Interviewer: What is the target, and where does the binder sit on it?

Designer: It is a DUF4298 domain-containing protein from Pasteurellaceae. A 79-residue minibinder lies against a mostly helical site that mixes tryptophans and aliphatic side chains with charged ones. All structures and binding outcomes here are computer predictions, not measurements.

Interviewer: The target sequence is: MQSKIQQAQDNYGRLLELQKKLADSIKDWQEAAKLAKELETFYQQPEWIELHDNSDSYAIDTKGNFSVLSEDAIWNALWEQKELAGEVADIAINILRNK

The starting binder, our current lead, is: SARRNYLYLLFNYVNGIAAATADGIFERGLDREEDPDFATELVSLIRQLLKASKNENVKEAEKIAGETLDLIAAYLASQ

Co-folded model of the target and the binder:
Amino acid sequence: MQSKIQQAQDNYGRLLELQKKLADSIKDWQEAAKLAKELETFYQQPEWIELHDNSDSYAIDTKGNFSVLSEDAIWNALWEQKELAGEVADIAINILRNK
Amino acid sequence: SARRNYLYLLFNYVNGIAAATADGIFERGLDREEDPDFATELVSLIRQLLKASKNENVKEAEKIAGETLDLIAAYLASQ
């Protein structure tokens, strides 16, 4: 019985730590969603193909990232955001249904 | 490319309907008998659609989109 109580106490403490981190990250999720929407609009603009074809004409500081004028950078980031959201949604549903 | 634009439009269409359907279910906390199984399967299909779309597999994306819409339609008809 003592070891069961101690394990429950330790599990509770770990849960509280994790819940705090998850709550703090909500602002980051909201900002990421906004940025993803803005990048989607930029990527889907009709002019984007011309920007891509003439990408050498622009002096862009990529700050160590792939260029947004590359074929795949925005595409990969937009789908990665959706994939992360889907994973979170699956976890959330399982929590709500007690699975 | 045209393929990528098509896959974005297809995903946004299907996910928009899925999100609208799920919004009330989550708000109620999955309180109807069929809600937990429906919500689980809906998210599973959306995740499969995401993978097919990212991989630019148009045939698979269309198949999953149809399955997702069929699931939603059956759920709504049962309400």

Step one combines Arg47Asn and Leu50Tyr in the binder's second helix. Arg47 touches target Gly86 and forms a salt bridge with Asp90, while Leu50 rests against target Trp79 and Lys82. What is the expected effect?

Designer: Binding is expected to fall sharply, and no reliable pose emerges. Asparagine cannot keep the salt bridge and tyrosine may crowd Trp79, but their effects cannot be separated.

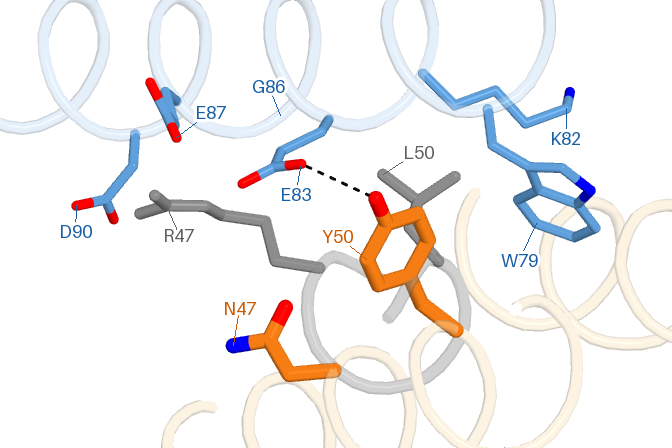
Arg47Asn and Leu50Tyr near target Trp79, Lys82 and Asp90, with old side chains gray, new ones orange and target residues blue. Throughout, dashed lines are the polar contacts of just the one model drawn; some don't hold up in repeat predictions, and the text doesn't count them.

Interviewer: In the same helix, Val43 contacts target Ala89, Asp90 and Ile93, and Lys54 lies on target Trp79 and pairs with Glu83. Would Val43Met with Lys54Met bind less well than the current lead?

Designer: Yes, less well in the prediction, with the placement uncertain. Losing the charge that faces Glu83, or lengthening a compact valine, could be responsible.

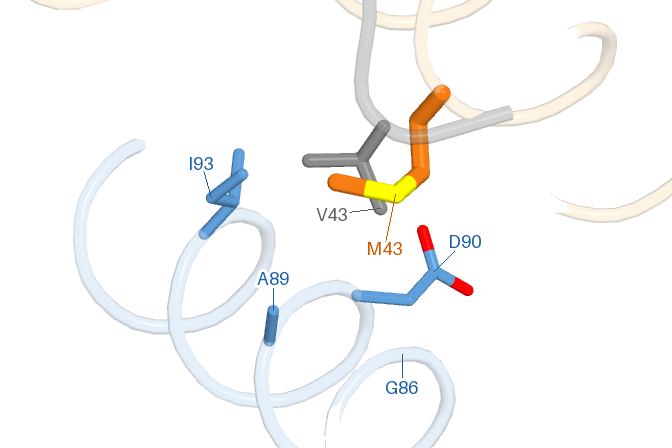
Val43Met beside target Ala89, Asp90 and Ile93.

Interviewer: Next come Tyr8Arg and Thr40Ile. Tyr8, in the first helix, touches target Trp75, Leu78 and Trp79; Thr40, in the second, hydrogen-bonds to target Arg97. Would dropping this pair mean missing a better binder?

Designer: No, predicted binding is about the same. Arg8 makes a salt bridge to target Glu40 and a hydrogen bond to Gln44, and Ile40 leans on target Ile93 and Arg97. Arg97 loses its contact with binder Leu30 and its hydrogen bond to Pro36. Gains and losses may cancel.

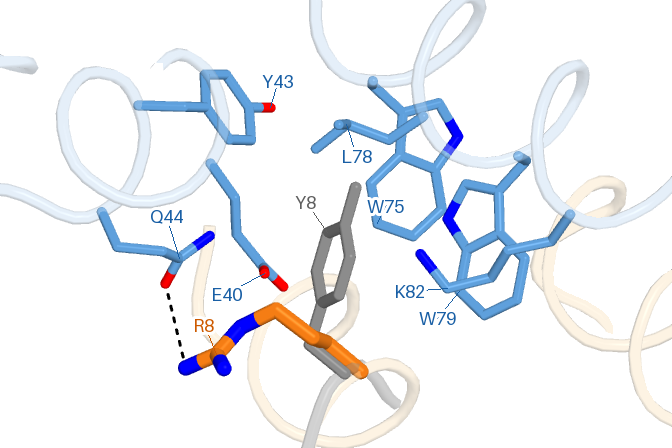
Tyr8Arg among target Glu40, Gln44, Trp75 and Trp79.

Interviewer: Binder Arg4, in the first helix, hydrogen-bonds to target Tyr43 and the Glu71 backbone and pairs with Asp72. Both it and binder Leu7 touch target Trp75. Does Arg4Met with Leu7Tyr weaken the interaction?

Designer: Yes, the modelled interaction weakens greatly, leaving no dependable pose. Methionine cannot reproduce arginine's polar network, a plausible cause, though the tyrosine could contribute.

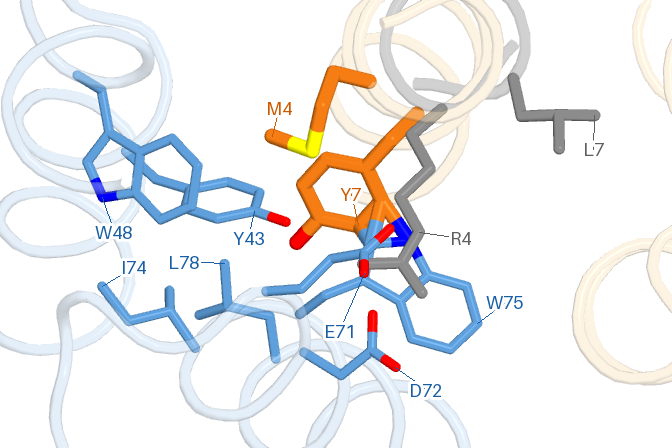
Arg4Met and Leu7Tyr near target Tyr43, Glu71, Asp72 and Trp75.

Interviewer: Pro36, early in the binder's second helix, touches target Arg97 and hydrogen-bonds to it through the backbone. What should Pro36Asp do?

Designer: It is expected to have essentially no effect. Asp36 still touches Arg97, but loses the hydrogen bond and forms no salt bridge, so the charge seems to add little. Binder Leu30 trades target Arg97 for Ile93, and binder Phe26 leaves target Leu96.

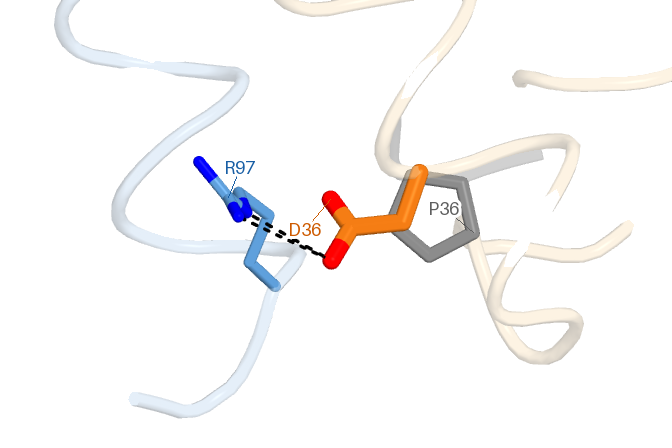
Pro36Asp next to target Arg97.

Interviewer: Arg4Pro replaces the arginine that meets target Tyr43, Glu71, Asp72 and Trp75, and Glu56Asp shortens a binder loop residue lying against Trp75. Would this variant bind less well?

Designer: Yes, far less well by prediction, and its position is unresolved. Proline removes the arginine's polar bonds and may disturb the helix. The share owed to Asp56 is unknown.

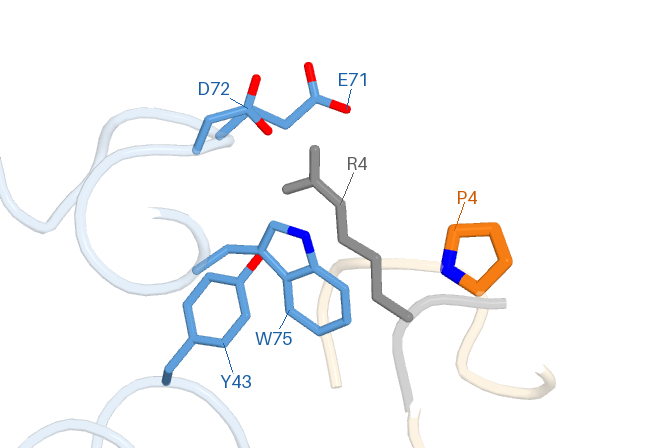
Arg4Pro with target Tyr43, Glu71, Asp72 and Trp75.

Interviewer: Asp37, in the binder's second helix, forms a salt bridge with target Arg97. Would skipping Asp37Tyr cost us a better binder?

Designer: No, computed binding is about level. Tyr37 only grazes Arg97, binder Phe26 and Leu30 lose target Leu96, and Leu30 also loses Arg97. That salt bridge appears dispensable.

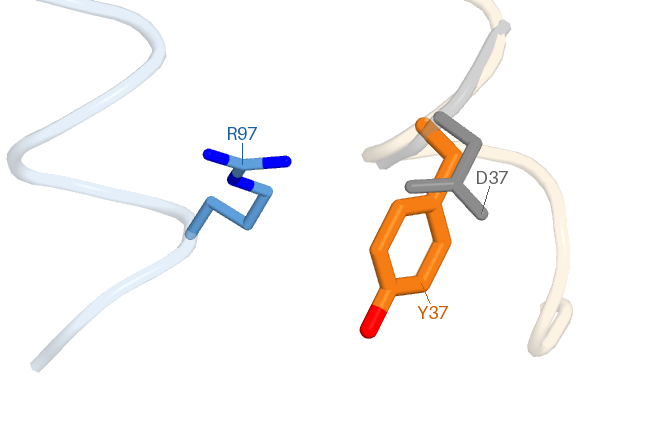
Asp37Tyr beside target Arg97.

Interviewer: Now Leu7Lys with Thr40Tyr, where the leucine touches target Trp75 and the threonine bonds to target Arg97. Does the interaction weaken?

Designer: Yes, it is predicted to weaken severely, with no trustworthy pose. A charge may suit the tryptophan contact poorly, or tyrosine may be too large at position 40. Either could dominate.

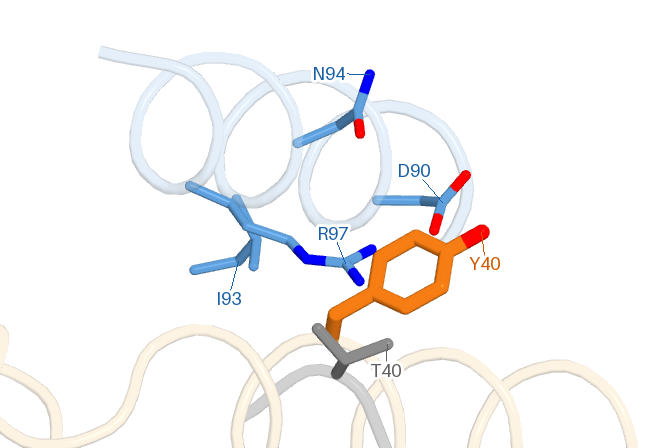
Thr40Tyr near target Asp90, Ile93, Asn94 and Arg97.

Interviewer: Phe11, in the binder's first helix, sits against target Trp79 and Lys82. In short, what does Phe11Arg do?

Designer: It is expected to diminish binding. There is no reliable structure to inspect, but a positive charge beside Lys82 is plausibly unfavorable.

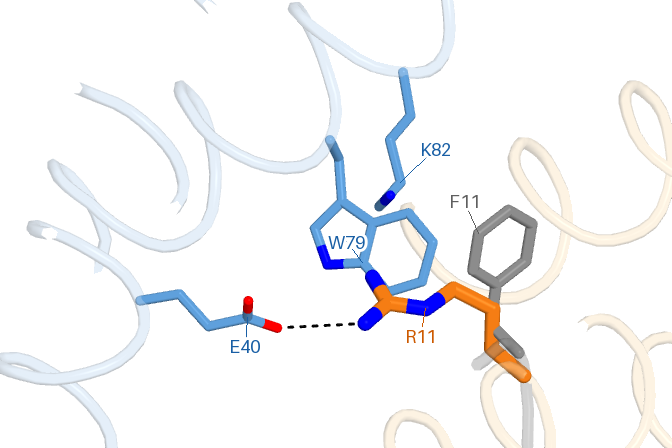
Phe11Arg with target Glu40, Trp79 and Lys82.

Interviewer: Take Arg4Met alone, at the position that engages target Tyr43, Glu71, Asp72 and Trp75. Would it bind less well than the current lead?

Designer: Yes, predicted binding is far poorer, with no settled pose. This substitution is enough without Leu7Tyr. Methionine remains long and flexible, so the missing ingredient is probably arginine's charged, hydrogen-bonding tip.

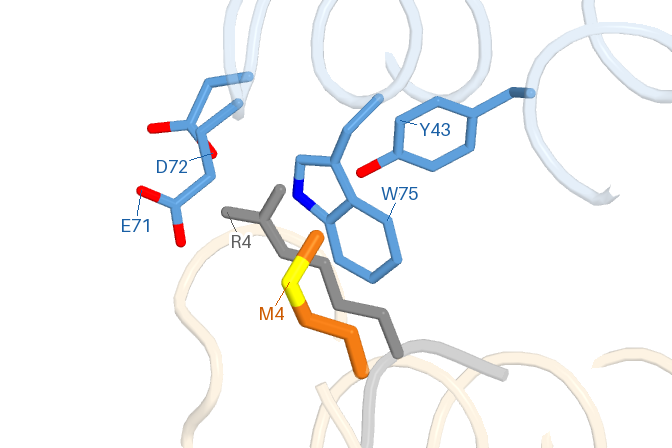
Arg4Met beside target Tyr43, Glu71, Asp72 and Trp75.

Interviewer: Arg47Leu with Leu50Phe changes the residues facing target Gly86 and Asp90, and Trp79 and Lys82, respectively. Would I miss a better binder by dropping it?

Designer: No, drop it; computed binding declines steeply and the placement is unclear. Both pairs tried at these positions remove the Asp90 salt bridge and put a ring at 50, so the two explanations remain entangled.

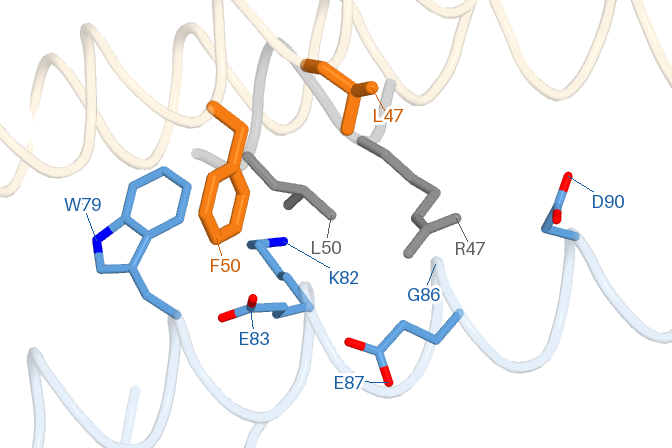
Arg47Leu and Leu50Phe near target Trp79, Lys82, Gly86 and Asp90.

Interviewer: Ala2, at the start of the binder's first helix, has no steady target contact. Does Ala2Arg weaken the interaction?

Designer: No, the modelled interaction is essentially unaffected. Arg2 finds no lasting partner either, which probably explains it, although binder Leu30 loses target Arg97.

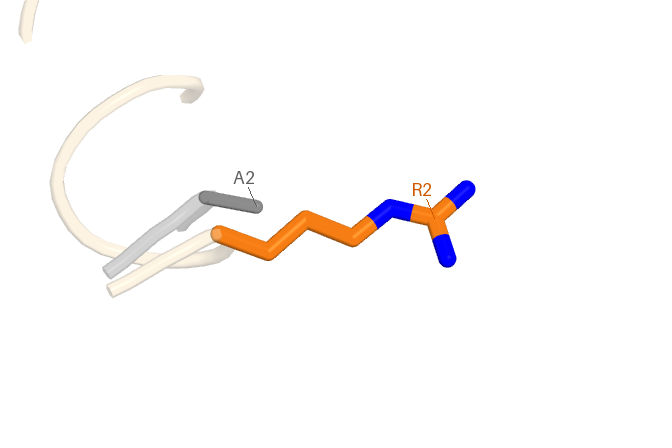
Ala2Arg, with no target residue close enough to be drawn.

Interviewer: Leu71, in the binder's third helix, also lacks a regular partner on the target. What is expected of Leu71Phe?

Designer: No real change in predicted binding. Phe71 stays off the interface, and the contact between binder Leu30 and target Arg97 again disappears at no apparent cost.

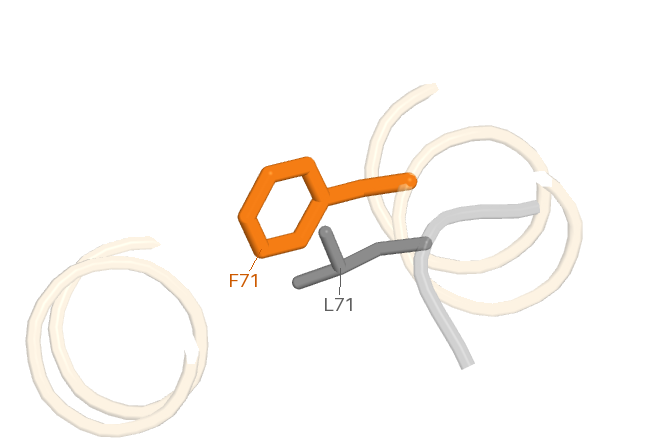
Leu71Phe, with no target residue within drawing distance.

Interviewer: Leu50Ile alters the binder leucine lying against target Trp79 and Lys82. Would it bind less well than the current lead, which is still the starting design?

Designer: No, it is predicted to bind better, and it becomes the current lead. Ile50 keeps both contacts and adds target Glu83. Binder Tyr8 gains target Gln44, while binder Leu30 loses Arg97. Branching closer to the backbone may fit this surface more snugly without adding volume.

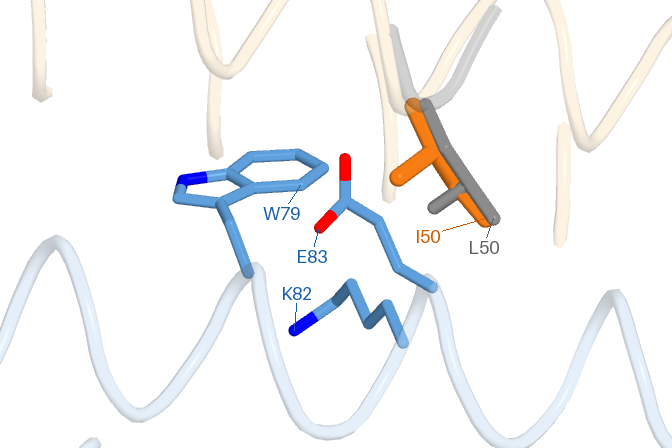
Leu50Ile against target Trp79, Lys82 and Glu83.

Interviewer: Next are Leu9Asn and Pro36Phe. Leu9, in the first helix, has no steady target contact, and Pro36 touches target Arg97 and bonds to it through the backbone. Would dropping this pair mean missing a better binder?

Designer: Yes, keep it; predicted binding improves, and both substitutions join the current lead. Phe36 covers target Leu96 and Arg97, and binder Glu33 gains a salt bridge to Arg97. Asn9 has no steady partner. The ring's broader packing is a plausible reason, but neither substitution is tested alone.

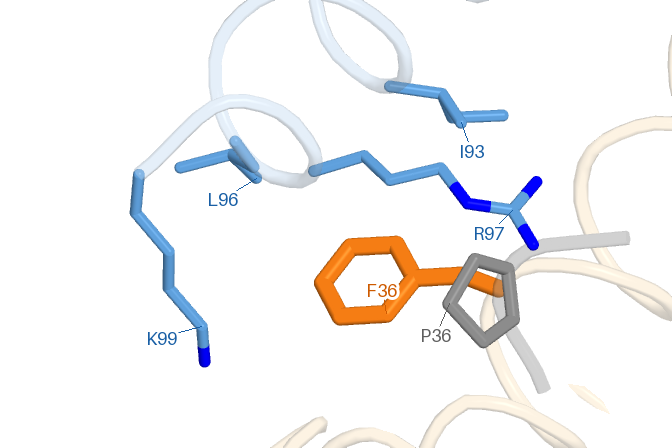
Pro36Phe near target Ile93, Leu96, Arg97 and Lys99.

Interviewer: Phe11Ala trims the ring touching target Trp79 and Lys82, while Phe36Tyr adds a hydroxyl to the one on target Leu96 and Arg97. Do they weaken the interaction?

Designer: No, it is predicted to be essentially unaffected, and neither is carried forward. Ala11 retains only Trp79. Tyr36 keeps its packing and hydrogen-bonds to the Leu96 backbone. Binder Tyr8 trades target Tyr43 and Trp75 for Lys82 and a hydrogen bond to Glu40, and binder Asn9 bonds to target Gln44. These gains may offset the lost ring.

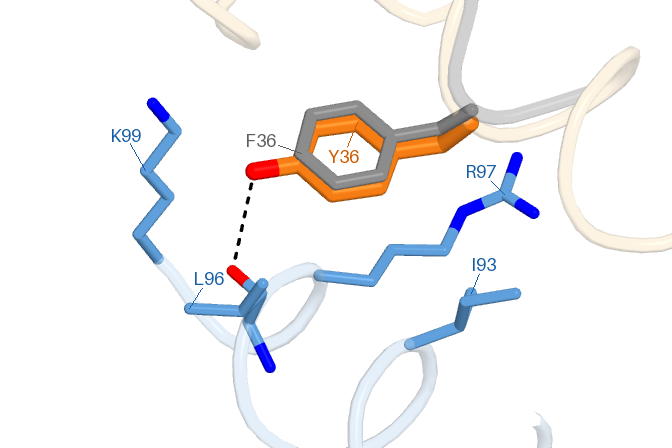
Phe36Tyr beside target Leu96 and Arg97.

Interviewer: Binder loop residue Glu56 rests on target Trp75. What is the expected effect of Glu56Met?

Designer: Essentially none is expected, so the current lead stands. Met56 touches the same tryptophan, suggesting that this contact does not need a charge.

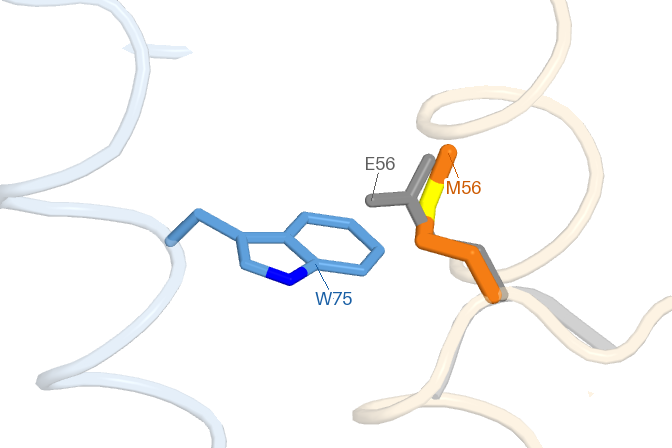
Glu56Met next to target Trp75.

Interviewer: In the current lead, Thr40 only brushes target Ile93 and Arg97. Would Thr40Val bind less well?

Designer: No, about as well in the prediction, and threonine stays. The similarly sized valine makes equally faint contact, so the hydroxyl seems to contribute little.

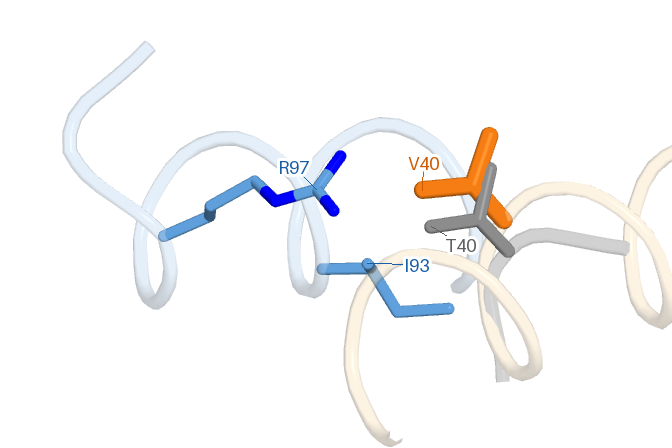
Thr40Val with target Ile93 and Arg97.

Interviewer: Binder Tyr8 now touches target Tyr43, Gln44, Trp75, Leu78 and Trp79. Would leaving out Tyr8Leu mean missing a better binder?

Designer: Yes, keep it; it is predicted to bind better and becomes the current lead. Leu8 touches the same residues, and binder Asn9 gains a hydrogen bond to target Gln44. The smaller side chain may let its neighbor settle closer, though the contacts explain the gain only partly.

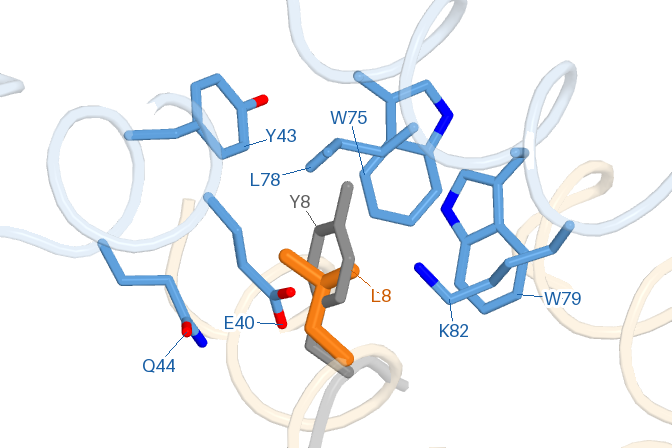
Tyr8Leu among target Tyr43, Gln44, Trp75, Leu78 and Trp79.

Interviewer: Which design is best overall?

Designer: The one carrying Tyr8Leu, Leu9Asn, Pro36Phe and Leu50Ile. It is predicted to bind far better than the start, with a confidently modelled interface. Its sequence is: SARRNYLLNLFNYVNGIAAATADGIFERGLDREEDFDFATELVSLIRQLIKASKNENVKEAEKIAGETLDLIAAYLASQ

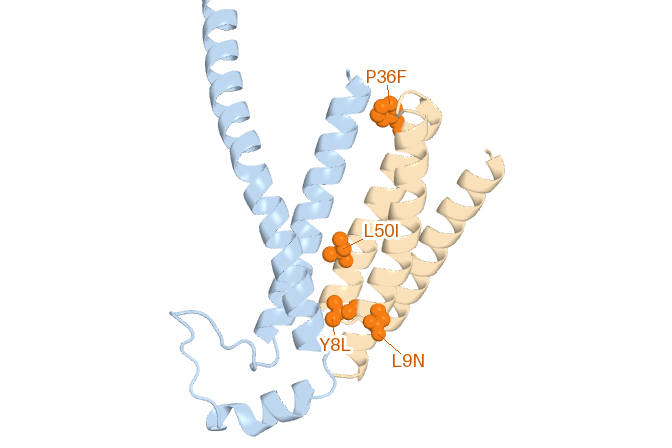
The whole final complex, with the target pale blue, the binder pale orange and side chains that differ from the start as orange spheres.

Interviewer: So what does this target want from a binder?

Designer: The predictions most clearly favor arginine at binder position 4, bonding to target Tyr43, Glu71 and Asp72. Around target Trp75 and Trp79 they favor aliphatic packing, with leucine at 8 and isoleucine at 50, alongside the retained Leu7 and Phe11.

Along the second helix, they favor keeping Arg47 and Lys54 opposite target Asp90 and Glu83, and a compact Val43 against target Ile93, although that evidence comes from paired substitutions. The same caution applies to an aromatic ring at 36, over target Leu96 and Arg97, and to asparagine at 9, facing target Gln44.

Interviewer: And what should a design avoid?

Designer: The predictions argue against replacing Arg4 or putting arginine at 11. They also disfavor losing Arg47 while placing a ring at 50, methionines at both 43 and 54, and lysine at 7 together with tyrosine at 40. The single substitutions at binder positions 2, 37, 40, 56 and 71 barely move predicted binding, so those appear to offer some freedom but little gain.